The binder covers an exposed strand edge and the neighboring helical face of an OmpA family protein from Capnocytophaga. This 73-residue minibinder pairs its second strand with that edge and lays its second helix across a largely hydrophobic patch, with charged target residues around the rim.

Target sequence: MLIDLVKLLNENPSVKLQLEGHTSAEGDDNFNKKLSTSRAKAAVDFLVANGIDSSRLSYSGLGSSQLKNTANPEADENRRVEFIVIK

Starting binder: QSRVEKIEKRLKKVQEEFNKKGSPPPVSVRLVGPNILIISVDEGDDPDEWLKLSTKKLPILIKAFLKLIDEEQ

Here is the predicted structure of the unmutated complex.
């Protein structure tokens, strides 16, 4: 599942990956931040469990503080994970 | 046209191909300078399905980015 990503990261050791979780503006801000954090963390934990050095990885949850669609804060597209690939 | 704009334009064509096939979740790409690719993967209503589907698209997009950086050097 994430094995192809693990293979890519092993083949390119200079690449770092940062994950940012985001939610829509629906519901409680503290819950949204915790939810987005746990989703980003789960992906990072999987990569570490598969041998990727944790120093190459980071995660954070931003809740609804950075909406993708600001005109419609409750839109589904605001619920996303951003993968920041740093070379 | 700058090097970053050339790379981003080519990556957006790959993005359009993924999204055109109707395979959820939708992805979008953008570059921040020559060395940073940001891939946004919409989560939808089913987190388990998101994890399953996103793992297919990420390696392809990242590999394309790394290849394009090498070509434009």
């Amino acid at each position: 599942m994430l094995i192809d990503l693990v293979k890519l990261l092993n083949e390119n050791p200079s690449v770092k990956l940062q994950l940012e979780g985001h939610t829509s503006a629906e519901g409680d801000d503290n819950f949204n931040k915790k939810l987005s954090t746990s989703r980003a963390k789960a992906a990072v934990d999987f990569l570490v469990a598969n041998g990727i050095d944790s120093s190459r990885l980071s995660y954070s949850g931003l809740g609804s503080s950075q909406l993708k669609n600001t005109a419609n804060p409750e839109a589904d597209e605001n619920r996303r994970v951003e993968f920041i690939v740093i070379k | 046209q700058s090097r970053v704009e050339k790379i981003e334009k080519r990556l957006k064509k790959v993005q359009e191909e993924f999204n055109k096939k109707g395979s959820p979740p939708p992805v979008s790409v953008r570059l921040v300078g020559p060395n940073i690719l940001i891939i946004s993967v919409d989560e939808g209503d089913d987190p388990d399905e998101w994890l399953k589907l996103s793992t297919k698209k990420l390696p392809i997009l990242i590999k394309a980015f790394l290849k394009l950086i090498d070509e434009e050097q």

Every structure here is modelled, and every outcome is a prediction from that model rather than a measurement.

The first candidate makes L51I and T55V in the binder's second helix. Leu51 grazes target Met1 and Leu2, while Thr55 rests on both and hydrogen-bonds to the Met1 backbone. Predicted affinity is far lower than for the start. No reliable bound arrangement emerges, so the contacts offer no explanation.

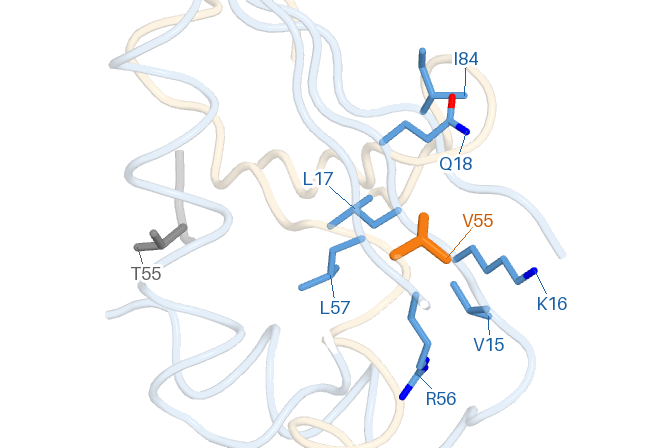
T55V overlaid on the earlier pose, with target Val15, Leu17 and Ile84; old side chains are gray, new ones orange and target residues blue. These views use one predicted model apiece and draw its polar contacts as dashes; a bond that most other predictions lack is treated as absent in the text.

Next come I38T and D42S, on the pairing strand. Ile38 lies against target Glu82 and Ile84, and Asp42 forms a salt bridge with target Lys68. The ranking hardly moves, and the start is retained. Thr38 keeps only Glu82, Ser42 cannot form the bridge, and binder Arg30 loses its own bridge to Glu82, suggesting that these charge pairs are dispensable.

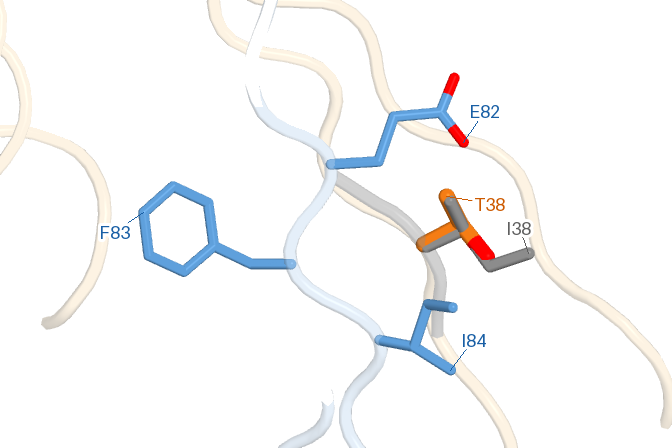
I38T with target Glu82, Phe83 and Ile84.

L37A and L58P alter two leucines: Leu37 meets target Val85 through backbone and side chain, and Leu58 reaches target Phe83 from the helix. The calculation is indifferent, and neither is kept. Ala37 preserves the backbone hydrogen bond, while Pro58 touches target Met1. Proline usually strains a helix, but new contacts from binder Trp50 and Leu51 to target Ala43 may compensate.

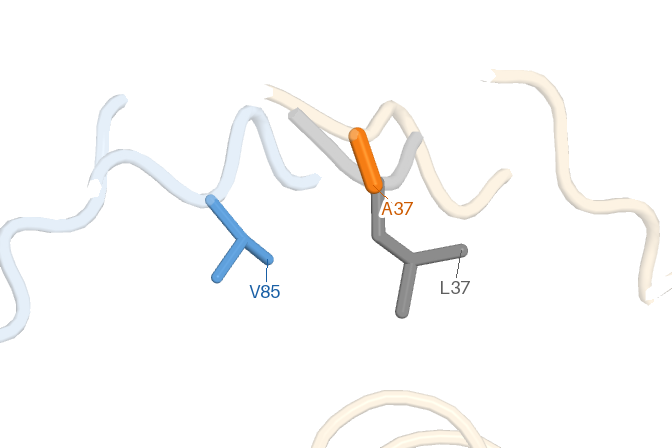
L37A with target Val85.

The fourth candidate carries I39N and E43W. Ile39 pairs its backbone with target Phe83. Glu43, in the loop after the strand, bridges to target Arg39, bonds to the Arg79 backbone and touches Arg80. The pair is strongly disfavored, and the model cannot place the binder confidently. A polar strand residue, the lost charge or the bulky indole could each be responsible.

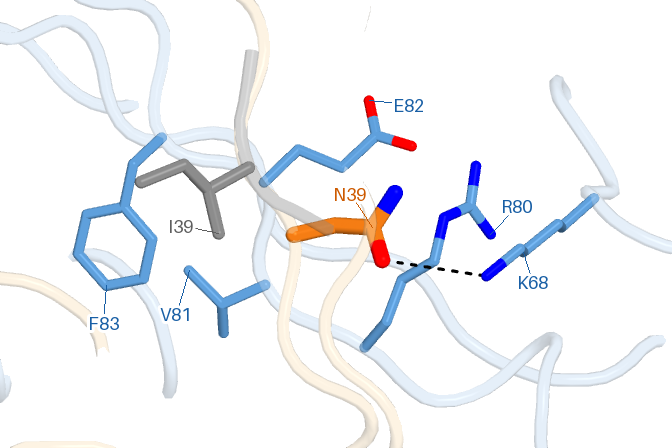
I39N with target Val81, Glu82 and Phe83.

I38L and S40E change the isoleucine over target Glu82 and Ile84 and a serine that skims target Lys68 and Glu82. Predicted affinity is about the same, so the start stands. Glu40 gains a salt bridge to Lys68 but sits near the like-charged Glu82, which loses its bridge to binder Arg30, and Leu38 misses Ile84. Gains and losses plausibly cancel.

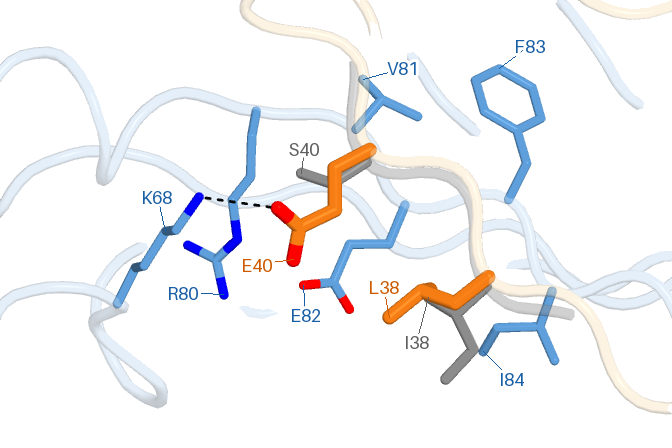
S40E and I38L with target Lys68, Glu82 and Ile84.

G44M and T55V replace a loop glycine that brushes target Arg79 and the threonine bonded to target Met1. This candidate ranks higher and becomes the best design so far. Met44 finds no lasting partner, Val55 rests on target Leu2, and binder Glu43 gains a bridge to Arg79. Valine may suit its nonpolar neighbor, or losing glycine may steady the loop; the two effects are not separated.

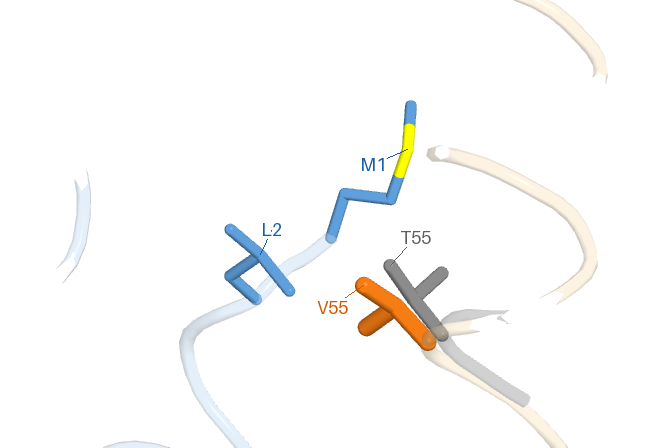
T55V with target Met1 and Leu2.

On that background, I39Y and E43Q change the backbone partner of target Phe83 and the glutamate bridging target Arg39 and Arg79. They are expected to hurt badly, and no dependable complex is obtained. Glutamine gives up the charge and tyrosine may crowd the strand, though neither cause is established.

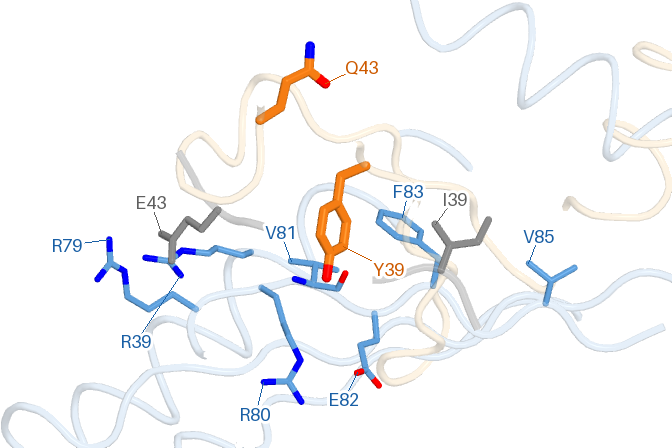
E43Q and I39Y overlaid on the earlier pose, with target Arg39, Arg79 and Phe83.

L51I and F65W follow, both in the helix. Leu51 only just reaches target Leu2, and Phe65 lies on target Val85. The modelled interaction gets stronger, and both are carried forward. Ile51 settles against target Ala43 and Phe46, while Trp65 spans Val85 and Lys87, so broader nonpolar coverage is a likely reason. L51I and T55V, disfavored together in the first candidate, now coexist, so their effect seems to depend on the surrounding sequence.

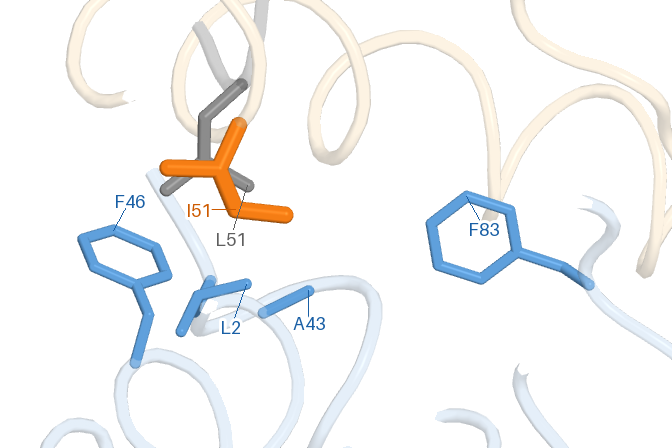
L51I with target Leu2, Ala43, Phe46 and Phe83.

The ninth candidate combines I38M and K63M, where Ile38 contacts target Glu82 and Ile84 and Lys63 leans on target Leu8. It ranks far lower, with no trustworthy placement. Methionine may support the strand less well than a branched residue, but there are no contacts to confirm this.

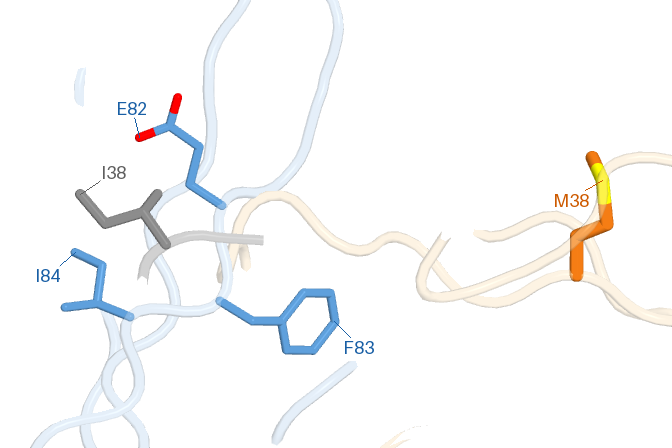
I38M overlaid on the earlier pose, with target Glu82, Phe83 and Ile84.

I39M changes the residue paired with target Phe83, and W65F shrinks the ring covering target Val85 and Lys87. Predicted affinity falls sharply, and the binding mode becomes uncertain. Earlier designs accommodate Phe65, which casts suspicion on Met39 without proving the case.

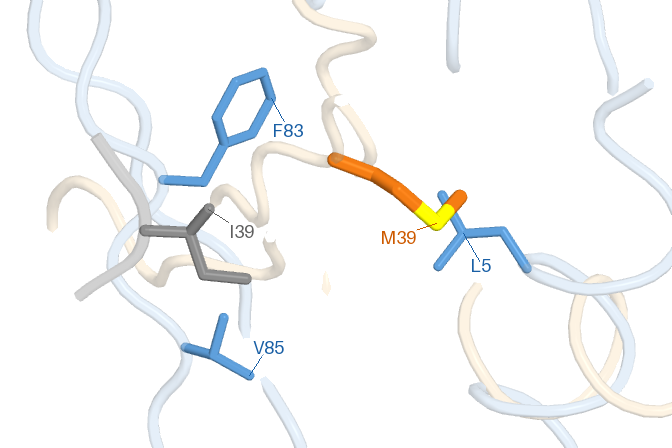
I39M overlaid on the earlier pose, with target Leu5, Phe83 and Val85.

N35E and I69R both concern the target's terminal Lys87, which Asn35 holds through a backbone hydrogen bond and Ile69 touches from the helix. The calculation heavily disfavors them and gives no convincing complex. Arginine beside lysine could be repulsive, but the glutamate's part is unknown.

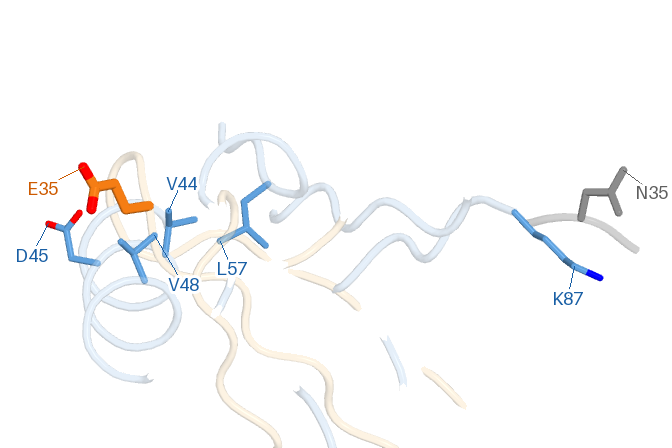
N35E overlaid on the earlier pose, with target Asp45, Val48 and Lys87.

D42Y and I69Y put tyrosines in place of the aspartate bridging target Lys68 and the isoleucine on target Lys87. The modelled interaction gets weaker. Tyr42 hydrogen-bonds to Lys68 and lies against target Glu77 and Arg80, and Tyr69 keeps Lys87. However, binder Trp50 loses target Ala43 and Phe83, so bulk at the rim may disturb the central packing.

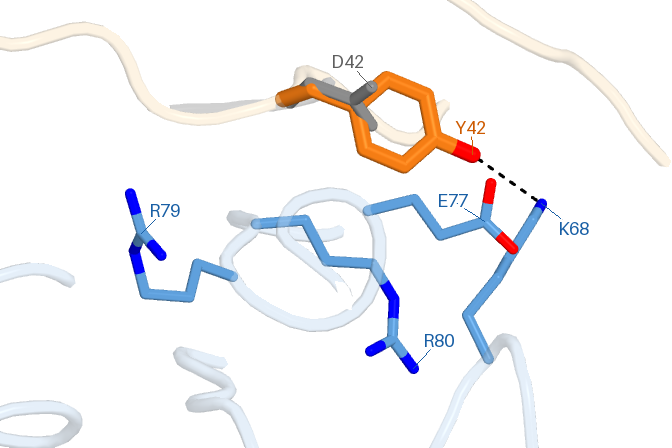
D42Y with target Lys68, Glu77 and Arg80.

Another candidate joins I39M with W50K. Ile39 pairs with target Phe83, while Trp50 sits among target Ala43, Val81 and Phe83. It ranks far below the best design so far. Met39 keeps the backbone bond and adds side-chain contact with Phe83, but Lys50 holds nothing steadily and binder Ile51 loses target Phe46. Exchanging a large aromatic for a charge in this hydrophobic patch is probably costly, though Met39 may contribute.

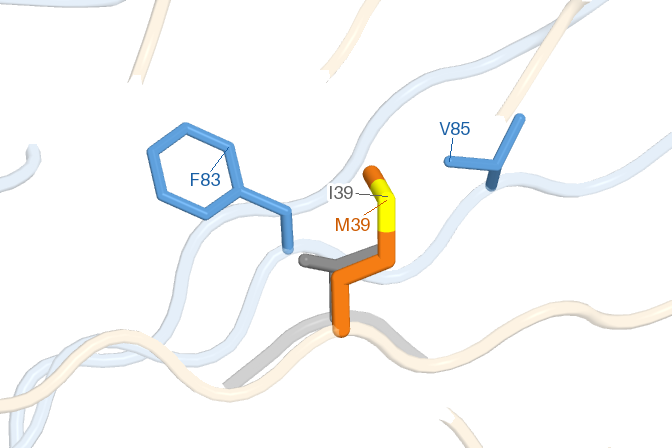
I39M with target Phe83 and Val85.

L37I and E43V alter the leucine on target Val85 and the glutamate bridging target Arg39. Together they are expected to hurt. Ile37 reproduces the leucine's contacts, and Val43 retains the packing and the backbone bond to target Arg79. The missing salt bridge is a likely cause, although binder Trp50 also slips off target Phe83.

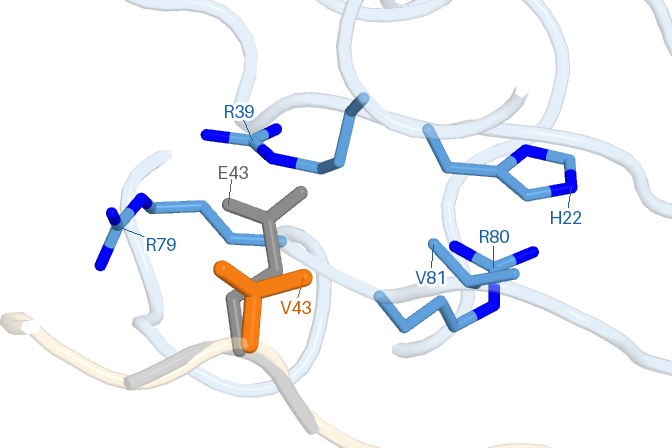
E43V with target Arg39, Arg79 and Arg80.

D42E lengthens the acid paired with target Lys68, and I69L reshapes the side chain against target Lys87. Predicted affinity is higher, making this the best design so far. Glu42 leaves Lys68 to lie against the like-charged target Glu77, and Leu69 scarcely reaches Lys87. These contacts do not account for the gain.

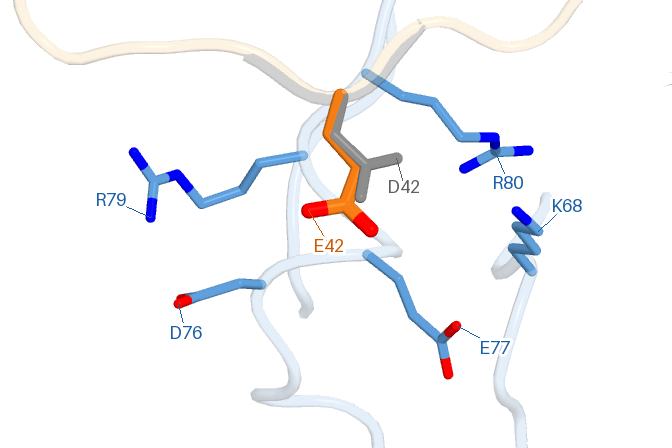
D42E with target Lys68, Glu77 and Arg80.

From there, I38Y and K52M replace the isoleucine over target Glu82 and Ile84 and a lysine glancing off target Phe46. The candidate ranks much lower, and its position on the target is unresolved. The ring may be too large for a site that accepts threonine and leucine, but Met52 cannot be excluded.

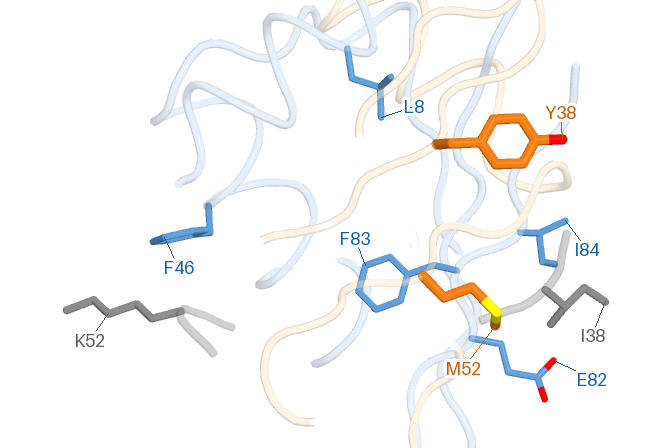
I38Y and K52M overlaid on the earlier pose, with target Phe46, Glu82 and Ile84.

L37V and E43M change the backbone partner of target Val85 and the charge partner of target Arg39. The calculation disfavors the pair. Val37 adds side-chain contact with Val85, and Met43 keeps the glutamate's packing and backbone bond but not its salt bridge. As with valine, nonpolar contact seems unable to replace a negative charge among these arginines.

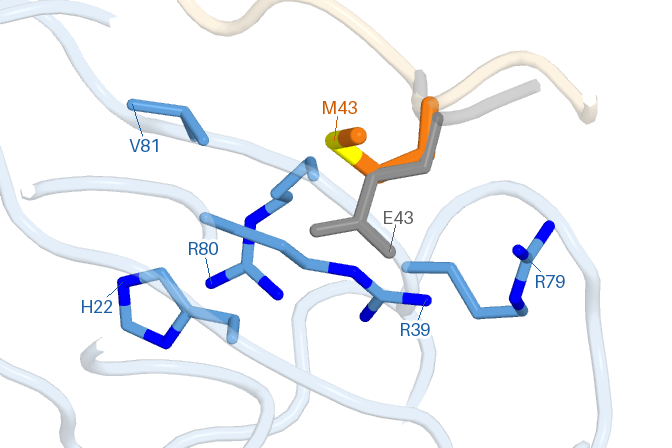
E43M with target Arg39, Arg79 and Arg80.

P59A and W65F trim two helix residues: Pro59 touches target Asp4 and Leu5, and Trp65 covers target Val85 and Lys87. Predicted affinity is essentially unchanged, and neither substitution is adopted. Ala59 keeps Leu5 and Phe65 keeps Val85, while binder Leu66 and Leu69 pick up target Val15 and Lys87, respectively. Neighbors apparently make up for the smaller side chains.

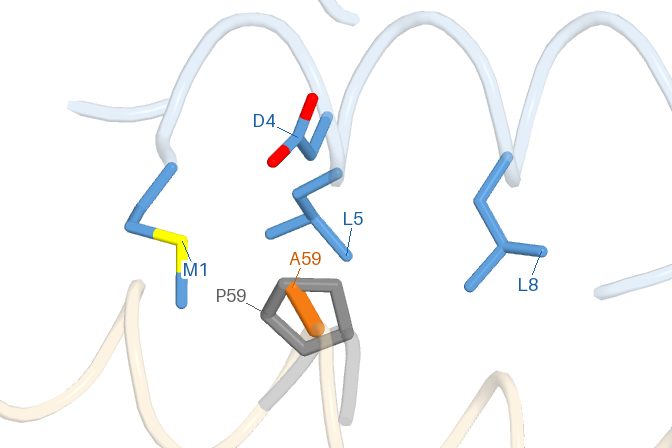
P59A with target Asp4, Leu5 and Leu8.

L58R and I62V sit in the middle of the helix, where Leu58 contacts target Leu5 and Phe83 and Ile62 contacts target Leu8 and Val85. The modelled interaction gets far weaker. Val62 retains both partners, whereas Arg58 keeps only Phe83, and binder Trp50 loses target Ala43. A charge in this nonpolar seam is the more plausible cause.

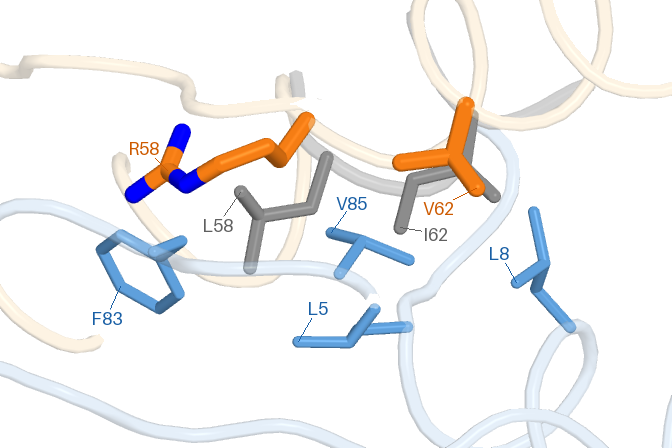
I62V and L58R with target Leu5, Leu8, Phe83 and Val85.

The best design overall is the fifteenth candidate, carrying D42E, G44M, L51I, T55V, F65W and I69L. It ranks far above the start, and its interface is modelled with confidence.

Its sequence: QSRVEKIEKRLKKVQEEFNKKGSPPPVSVRLVGPNILIISVEEMDDPDEWIKLSVKKLPILIKAWLKLLDEEQ

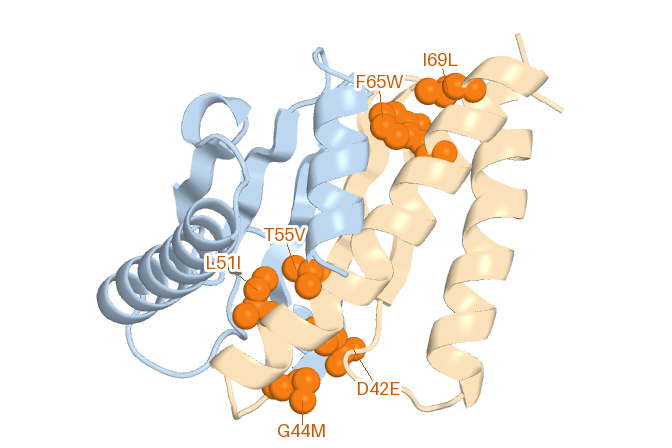
The whole final complex, with the target pale blue, the binder pale orange and side chains that differ from the start as orange spheres.

The predictions favor a binder that extends the target's sheet, with binder positions 35, 37, 39, 41 and 43 making backbone hydrogen bonds to target Lys87, Val85, Phe83, Val81 and Arg79. Position 37 can be as small as alanine. Position 38 accepts isoleucine, leucine or threonine, whereas candidates with methionine or tyrosine there rank far lower. Isoleucine is the safest choice at 39, as is glutamate at 43, facing target Arg39. Every candidate replacing either is disfavored, although each also carries a second substitution.

On the helix, the calculation prefers a continuous hydrophobic face: Trp50 over target Ala43, Val81 and Phe83, and aliphatic residues at 51, 55, 58 and 62 against target Phe46, Leu2, Leu5 and Leu8. Either phenylalanine or tryptophan can serve at 65, over target Val85. The rim salt bridges to target Lys68 and Glu82 appear optional. The predictions argue against positive charges at binder 50 and 58, neutral residues at 43 and, more tentatively, tyrosine at 42 or large side chains at 69.